# Fitting a minibinder to an actinomycete amine oxidase

The target, an amine oxidase from Actinomycetes or possibly one domain of it: MKTTVEWISVDERLPHDGAAVCAAVTGRYPPDEYDPEPGEGLEFWLVLPMYFRTVHPVEETGEIVENCFVDPDYVVRLPFGGESDETVTHWTALPCLPGTDVHQILGEGVRPALHAVRS

The starting binder, 93 residues long: SKRAERLEAEMLAREAEFRAVVAELYAKFPDVLAANGGLNPHVEFMPEAEGLSPAEREEFQALWRKYMGRFPAMKKAEFDYGVYTFVLAQKQQ

Here is the predicted structure of the unmutated complex.
Amino acid sequence: MKTTVEWISVDERLPHDGAAVCAAVTGRYPPDEYDPEPGEGLEFWLVLPMYFRTVHPVEETGEIVENCFVDPDYVVRLPFGGESDETVTHWTALPCLPGTDVHQILGEGVRPALHAVRS
Amino acid sequence: SKRAERLEAEMLAREAEFRAVVAELYAKFPDVLAANGGLNPHVEFMPEAEGLSPAEREEFQALWRKYMGRFPAMKKAEFDYGVYTFVLAQKQQ
């Protein structure tokens, strides 16, 4: 089965705080310094799961980064146009758990929820 | 390729920096880490540092914050290398 998603531009709107998203990330590898015509480097554009945070403190420095995307390993990427080597151009919400309207269930609620969807 | 080699060197450098901080934490605060089951980079909360003097606690906090900064730096470098090498593998098919 194929599910259609609508990509939302970060220029149009940002996710709400705490949102789990698929993020379209663009960036550029530096030019090969031994390339006789090095150009500006190799560009990429790819999809990563990320979380959106309206306020993200960087633990090492104490700096507050506002309105950023953070991956599960805490790598921070700014919305396109921000001052970072890699930025997020678009996002789409991750689907909720099957048969639910939530992205997580913890503890004793898990077994009943699983039984409810395994019909 | 030269780009793959540069990305690999960056990855190895960030990994060495991360491992150095981990080694320093285990060398200086083994009991704190043992009481907390070791280090888990996916747990954002600093381990409880019971039994440390104020000076020792300050040093532990500084190292832990450095650890929390080195982990994503390492993972970013690993991401850059992995994405690039994955693209190269596809081009070779």
């Amino acid at each position: 089965m194929k599910t259609t998603v609508e990509w939302i531009s970060v220029d149009e709107r940002l996710p709400h705080d705490g949102a789990a998203v698929c993020a379209a990330v663009t960036g550029r590898y530096p030019p090969d310094e031994y390339d006789p015509e090095p150009g500006e480097g190799l560009e990429f554009w790819l999809v990563l799961p990320m979380y959106f945070r309206t306020v993200h403190p960087v633990e090492e420095t104490g700096e507050i980064v506002e309105n950023c995307f953070v991956d599960p390993d805490y790598v921070v990427r700014l919305p396109f146009g921000g001052e970072s080597d890699e930025t997020v151009t678009h996002w789409t919400a991750l689907p909720c758990l099957p048969g639910t309207d939530v992205h997580q269930i913890l503890g004793e609620g898990v077994r009943p929820a699983l039984h409810a969807v395994r019909s | 390729s030269k780009r793959a080699e540069r990305l690999e060197a960056e990855m190895l450098a960030r990994e060495a920096e991360f491992r150095a901080v981990v080694a320093e934490l285990y060398a200086k605060f083994p009991d704190v880490l043992a009481a907390n089951g070791g280090l888990n980079p996916h747990v954002e909360f600093m381990p409880e540092a019971e039994g440390l003097s104020p000076a020792e606690r300050e040093e532990f906090q500084a190292l832990w914050r450095k650890y929390m900064g080195r982990f994503p730096a390492m993972k970013k470098a690993e991401f850059d290398y992995g994405v690039y090498t994955f693209v190269l593998a596809q081009k070779q098919q």

The target site includes Tyr29, Leu42, Phe44, Leu46, Leu48, Tyr74 and Val75 on strands, with the acidic Asp32, Glu59, Glu60, Asp73 and Glu86 in loops. All structures and binding effects here are computational predictions, not experimental measurements.

Each variant makes replacements in the baseline, the best design so far. Residues belong to the binder unless marked as the target's.

## 1. Glu44Arg

Problem: Glu44 sits in a loop, with no assignable contacts because the starting design has no reliable placement. Is Glu44Arg expected to keep, gain or lose binding?

Solution: It is likely to gain a great deal, and becomes the baseline. Arg44 lies against target Tyr74 and Glu59, forming a salt bridge with the latter. A positive charge probably suits this acidic neighborhood.

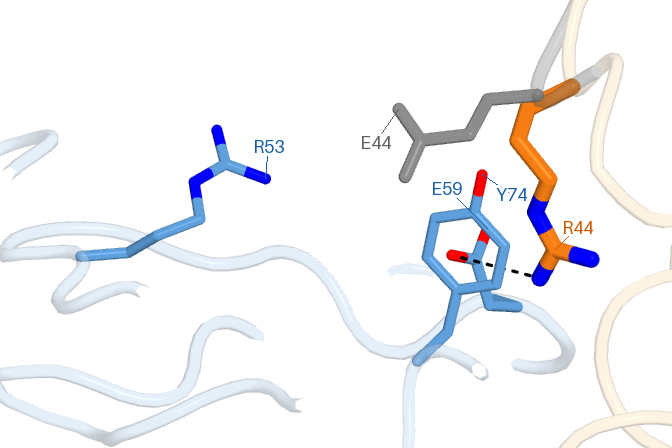
Glu44Arg with target Arg53, Glu59 and Tyr74, showing the old side chain in gray, the new in orange and the target in blue. Only one of the repeated predictions is pictured each time, with dashes for its possible hydrogen bonds; the text counts only contacts that most of the models share.

## 2. Met68Asp

Problem: Met68, in helix 3, rests against target Glu59. Classify predicted binding after Met68Asp as increased, decreased or unchanged.

Solution: Greatly decreased in the model, so Met68 stays. The binder has no dependable placement, perhaps because a short, acidic side chain gives up packing and repels target Glu59.

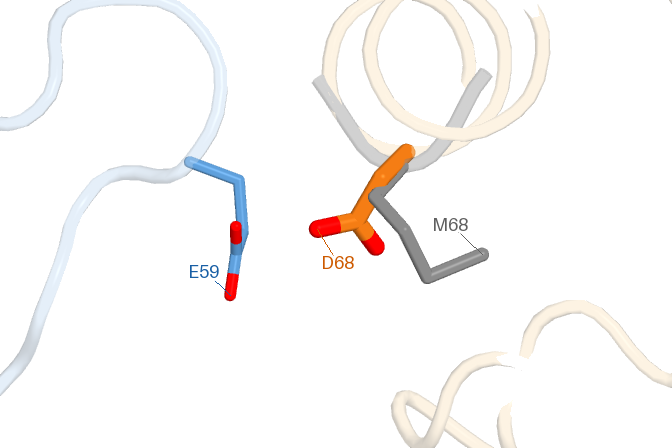
Met68Asp with target Glu59.

## 3. Leu7Tyr

Problem: Leu7, in helix 1, touches target Tyr29. What consequence does Leu7Tyr have for predicted binding?

Solution: Modelled binding becomes much weaker, and Leu7 remains. No convincing complex emerges; the larger ring may not fit where leucine does.

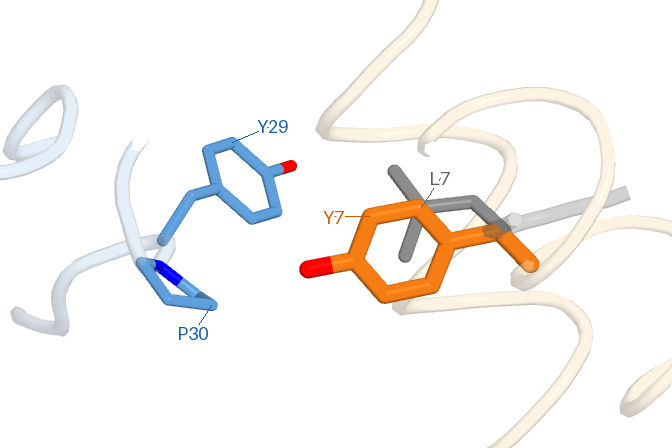
Leu7Tyr with target Tyr29 and Pro30.

## 4. Tyr84Arg

Problem: Tyr84, in helix 3, lies on target Tyr29 and Leu42. Should we expect Tyr84Arg to keep, gain or lose binding?

Solution: It is likely to lose binding, and is set aside. Arg84 only grazes those residues, while Arg3 leaves target Tyr29 and Arg6 loses its packing and salt bridge with target Asp32. This greasy patch seems a poor home for a charge.

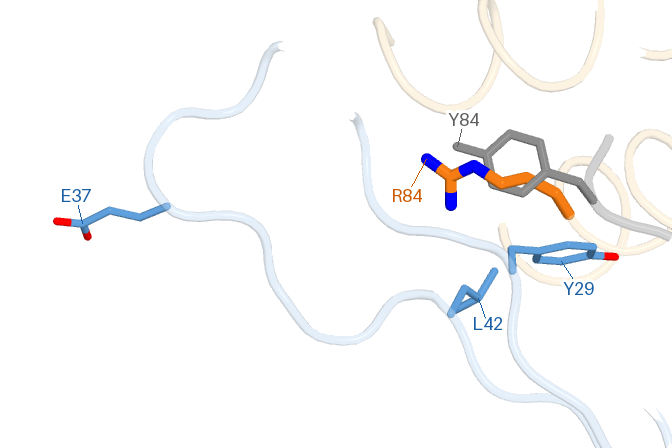
Tyr84Arg with target Tyr29, Glu37 and Leu42.

## 5. Arg6Tyr and Arg65Glu

Problem: Arg6, in helix 1, packs and forms a salt bridge with target Asp32; Arg65, in helix 3, brushes target Glu59 and Glu60. Do Arg6Tyr and Arg65Glu together increase, decrease or preserve predicted binding?

Solution: They decrease it sharply, and neither is kept. The binder's position becomes uncertain. Both replacements remove positive charge near target acids, a plausible cause, but their shares cannot be separated.

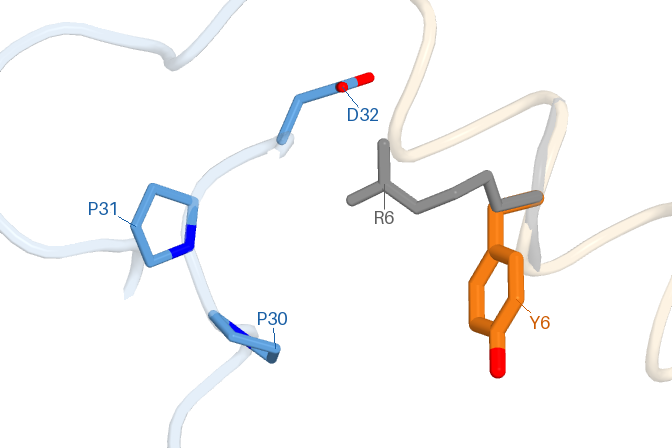
Arg6Tyr, overlaid on the baseline pose, with target Pro30, Pro31 and Asp32.

## 6. His42Tyr and Arg44Gln

Problem: Loop residue His42 hydrogen-bonds to target Asp73 and, through the backbone, to target Tyr74. Arg44 touches target Tyr74 and pairs with target Glu59. What do His42Tyr and Arg44Gln do to modelled binding?

Solution: It becomes weaker, and the baseline stands. Tyr42 retains the hydrogen bonds and adds packing on target Asp73, but Gln44 touches only target Tyr74. Arg65 now meets target Glu59 and Arg70 pairs with target Glu60. The missing salt bridge at 44 is a suspect, though this variant cannot isolate it.

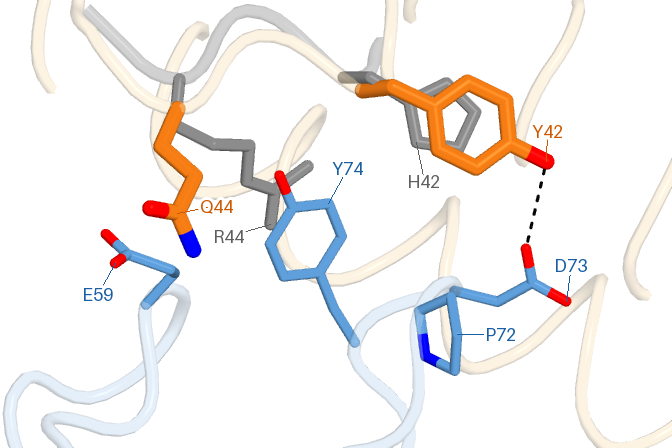
His42Tyr and Arg44Gln with target Glu59, Pro72, Asp73 and Tyr74.

## 7. Arg3Lys

Problem: Arg3, in helix 1, leans on target Tyr29. Is Arg3Lys predicted to keep, gain or lose binding?

Solution: It is likely to lose binding, so Arg3 stays. Lys3 still touches target Tyr29, but Arg6 no longer packs against target Asp32. The contacts explain little, though arginine's flat tip may offer something that charge alone does not.

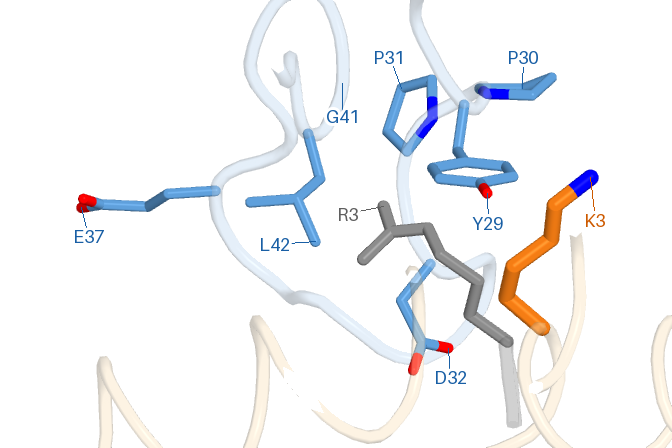
Arg3Lys with nearby target residues including Tyr29, Pro30 and Asp32.

## 8. Phe71Lys and Phe79Asp

Problem: In helix 3, Phe71 touches target Asp73, and Phe79 nestles among target Phe44, Leu46, Leu48 and Glu86. Classify the predicted effect of Phe71Lys with Phe79Asp on binding.

Solution: Greatly decreased; both are dropped. The model cannot place the binder reliably. Burying aspartate among hydrophobic residues beside a glutamate should be costly, but Lys71 may contribute too.

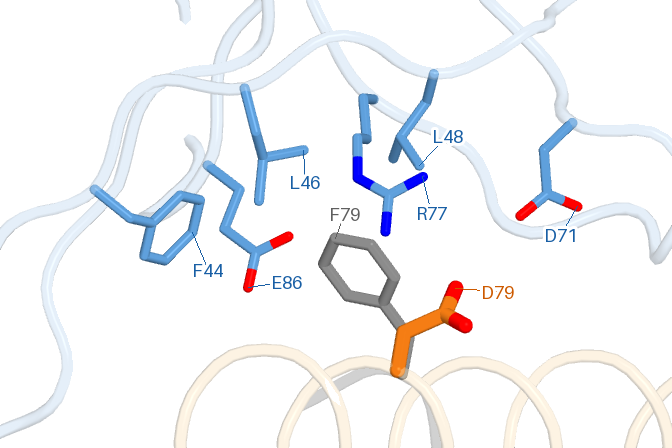
Phe79Asp with target Phe44, Leu46, Leu48, Asp71, Arg77 and Glu86.

## 9. Pro72Thr

Problem: Pro72, in helix 3, sits against target Tyr74 and Val75. What consequence is Pro72Thr expected to have?

Solution: Predicted binding becomes weaker, and Pro72 remains. Thr72 keeps target Val75 and hydrogen-bonds to the backbone of target Asp73, but leaves target Tyr74. Arg70 gains a salt bridge to target Glu60, while Arg3 loses target Tyr29 and His42 its bond to target Asp73. Proline's nonpolar ring apparently fits better than a hydroxyl.

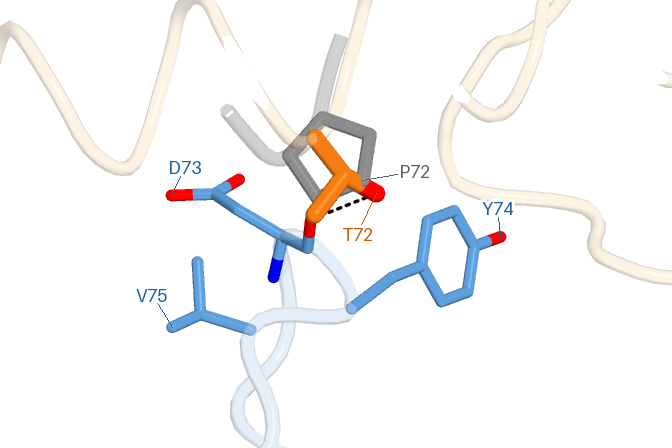
Pro72Thr with target Asp73, Tyr74 and Val75.

## 10. Arg3Trp

Problem: Return to Arg3, resting on target Tyr29. Is Arg3Trp expected to keep, gain or lose binding?

Solution: It is likely to lose heavily, and is discarded. No trustworthy arrangement appears. Since lysine also falls short, this position may favor arginine's combination of reach, flatness and charge.

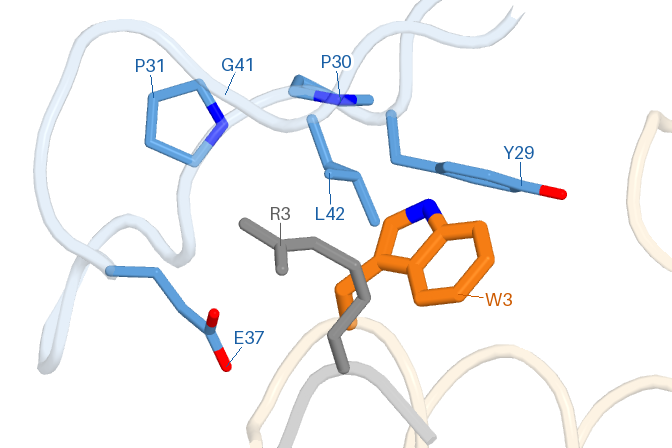
Arg3Trp, overlaid on the baseline pose, with target residues including Tyr29, Pro30 and Leu42.

## 11. Arg44Glu and Met68Lys

Problem: Arg44 and Met68 both touch target Glu59, with Arg44 supplying a salt bridge and also reaching target Tyr74. Is predicted binding increased, decreased or unchanged by Arg44Glu with Met68Lys?

Solution: Decreased, so the baseline holds. Glu44 pairs with target Arg53 instead, and Lys68 touches target Glu59 without a salt bridge. His42 trades target Asp73 for the backbone of target Pro72, and Arg3 and Arg6 lose packing. Lys68 evidently cannot make up for undoing the first replacement.

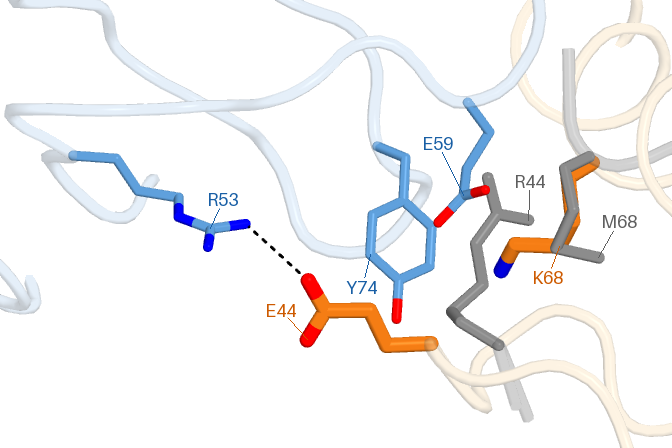
Arg44Glu and Met68Lys with target Arg53, Glu59 and Tyr74.

## 12. Glu24Ala and Phe71Trp

Problem: Glu24, in helix 1, has no lasting target contact; Phe71 rests on target Asp73. What do Glu24Ala and Phe71Trp do to predicted binding?

Solution: It becomes stronger, and both enter the baseline. Ala24 stays clear of the target. Trp71 keeps the packing and adds a hydrogen bond to target Asp73, which phenylalanine's ring cannot donate. His42 switches from target Asp73 to the backbone of target Pro72, and Arg6 loses packing on target Asp32. Tryptophan's bond is an attractive explanation, but neither replacement is tested alone.

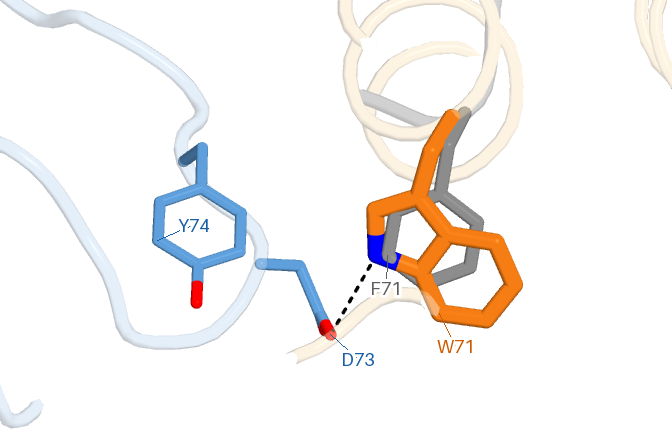
Phe71Trp with target Asp73 and Tyr74.

## 13. Gly69Arg and Lys75Tyr

Problem: In helix 3, Gly69 skims target Glu59 and Glu60, while Lys75 lies against target Asp73. Should we expect Gly69Arg with Lys75Tyr to keep, gain or lose binding?

Solution: The pair is likely to lose substantially, and is dropped. The complex is no longer well defined. Arginine may crowd the space glycine leaves, or target Asp73 may miss its positive neighbor.

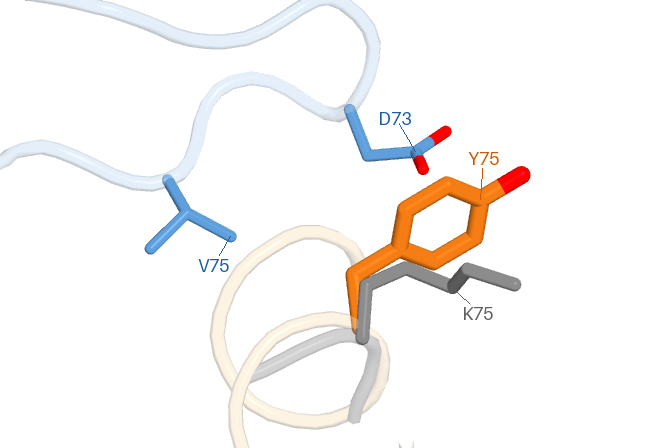
Lys75Tyr, overlaid on the baseline pose, with target Asp73 and Val75.

## 14. Tyr84Glu

Problem: Tyr84 still covers target Tyr29 and Leu42. Classify the predicted effect of Tyr84Glu on binding.

Solution: Greatly decreased, with no settled placement, so the baseline continues. Both charges have now fared poorly here, suggesting that this patch prefers an uncharged partner.

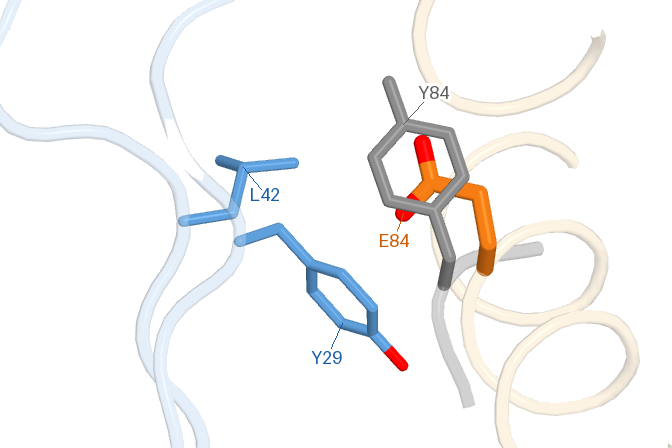
Tyr84Glu, overlaid on the baseline pose, with target Tyr29 and Leu42.

## 15. Val22Glu

Problem: Val22, in helix 1, makes no persistent contact with the target. What consequence does Val22Glu have for modelled binding?

Solution: It becomes stronger, and Glu22 joins the baseline. Glu22 makes no persistent contact either, and His42 loses its bond to the backbone of target Pro72. The contacts do not explain this gain.

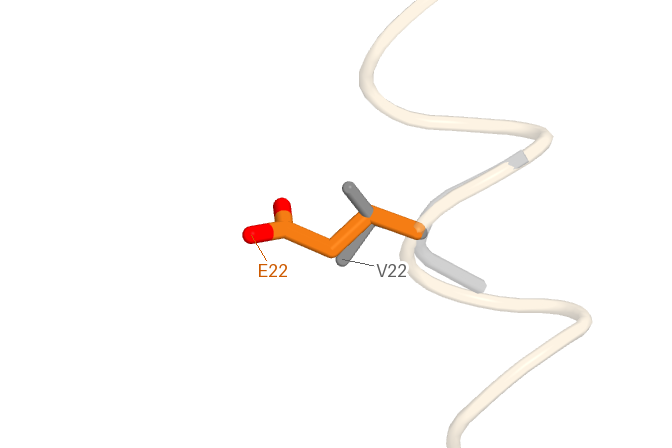
Val22Glu, with no target residue near enough to draw.

## 16. Tyr84Val and Val87Ala

Problem: Tyr84 touches target Tyr29 and Leu42, and Val87, a turn along helix 3, also touches target Leu42. Are Tyr84Val and Val87Ala together expected to keep, gain or lose binding?

Solution: They are likely to gain binding, and both are carried forward. Val84 and Ala87 retain the same partners. His42 gains a hydrogen bond to target Tyr74 and Trp71 now packs against it, while Arg3 loses a bond to the backbone of target Pro30. Smaller nonpolar side chains may let the helix settle better, though the credit cannot be divided.

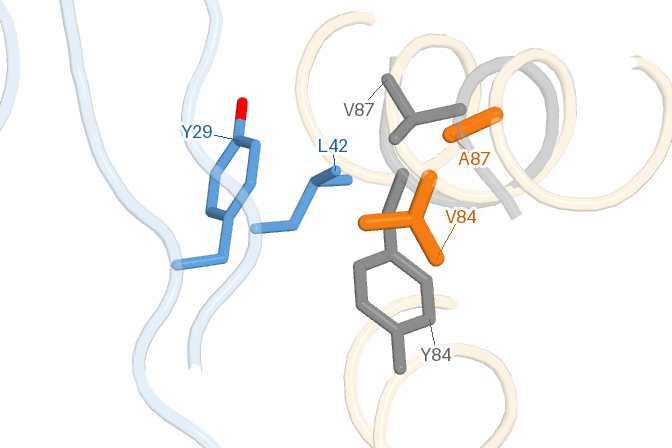
Tyr84Val and Val87Ala with target Tyr29 and Leu42.

## 17. Phe79Ile

Problem: Phe79 lies among target Phe44, Leu46, Leu48 and Glu86. Does Phe79Ile leave predicted binding increased, decreased or unchanged?

Solution: Decreased, so Phe79 stays. Ile79 merely brushes target Asp71 and Arg77. Val83 shifts from target Phe44 to Leu46, Arg3 replaces Val84 against target Leu42, and Lys66 leaves target Glu60. Hydrophobicity alone seems insufficient; the patch probably needs the ring's breadth.

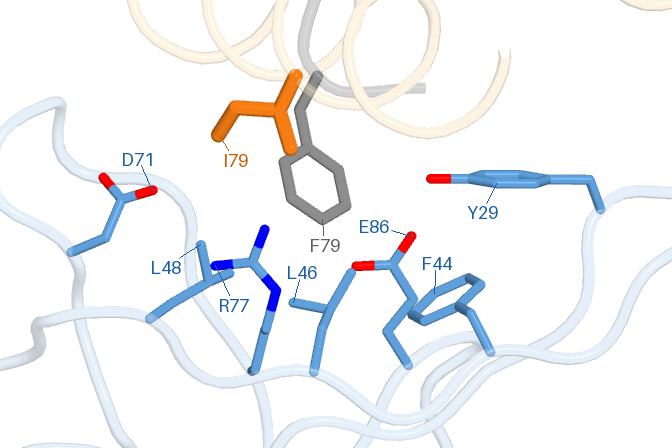
Phe79Ile with target residues including Phe44, Leu46, Leu48, Asp71 and Arg77.

## 18. Arg44Gln

Problem: Arg44 still lies against target Tyr74 and pairs with target Glu59. What is the predicted consequence of Arg44Gln by itself?

Solution: Modelled binding becomes weaker, and Arg44 remains. Gln44 keeps only target Tyr74. His42 loses packing and a hydrogen bond there, and Lys66 leaves target Glu60. Arg3 and His42 gain bonds to the target backbone and Trp64 reaches target Glu59, but these apparently cannot replace the salt bridge.

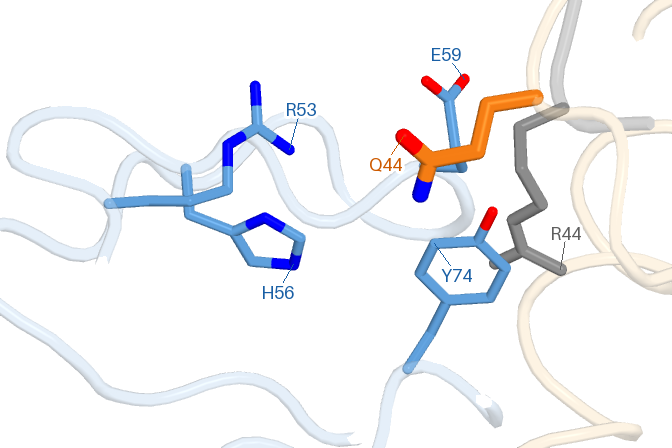
Arg44Gln with target Arg53, His56, Glu59 and Tyr74.

## 19. Arg44Leu

Problem: Consider the same Arg44, between target Glu59 and Tyr74. Is Arg44Leu expected to keep, gain or lose binding?

Solution: It is likely to lose binding, and is not adopted. Leu44 touches only target Tyr74, and His42 and Lys66 suffer the same losses as with glutamine. Lys2 reaches target Tyr34, and Arg3 and Pro41 gain backbone hydrogen bonds. Acidic, polar and nonpolar alternatives all trail arginine, which points to its charge pairing with target Glu59.

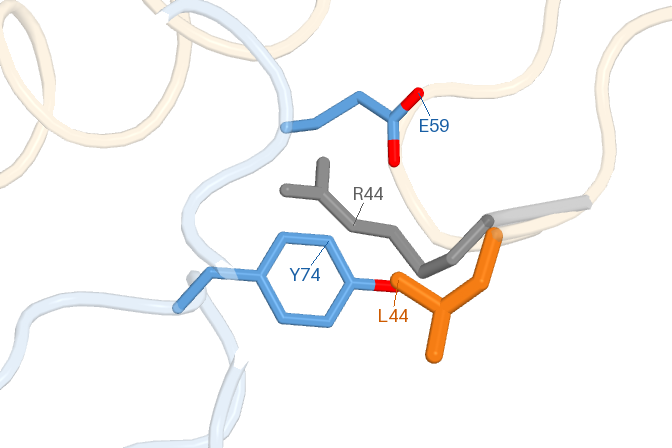
Arg44Leu with target Glu59 and Tyr74.

## The resulting design

The best design overall is variant 16: SKRAERLEAEMLAREAEFRAVEAALYAKFPDVLAANGGLNPHVRFMPEAEGLSPAEREEFQALWRKYMGRWPAMKKAEFDYGVVTFALAQKQQ

It carries Val22Glu, Glu24Ala, Glu44Arg, Phe71Trp, Tyr84Val and Val87Ala. Its predicted binding is far better than the starting design's, and its interface is modelled with confidence.

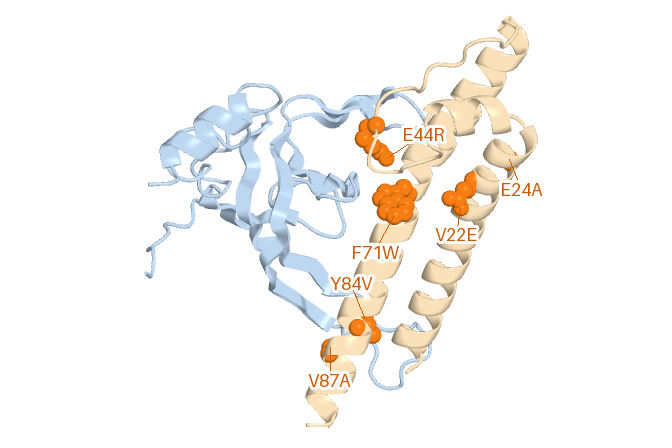
The final complex, with the target pale blue, the binder pale orange and side chains that differ from the start as orange spheres.

## What this target wants

The predictions favor a nonpolar face on helix 3: a broad aromatic at 79 against target Phe44, Leu46 and Leu48, with compact Val83, Val84 and Ala87 over target Tyr29, Phe44 and Leu42. Pro72 fits against target Tyr74 and Val75, beside His42 and Trp71, which hydrogen-bond to target Tyr74 and Asp73 respectively.

Around this core, they favor positive side chains facing target acids. Arg44 with target Glu59 has the best support. Arg6 pairs with target Asp32 and Lys76 with target Glu86, while Lys66 and Lys75 lie against target Glu60 and Asp73.

The predictions argue against either charge at 84, an acid at 68, a smaller side chain at 79, threonine at 72, bulky aromatics at 3 and 7, and giving up arginine at 3 or 44.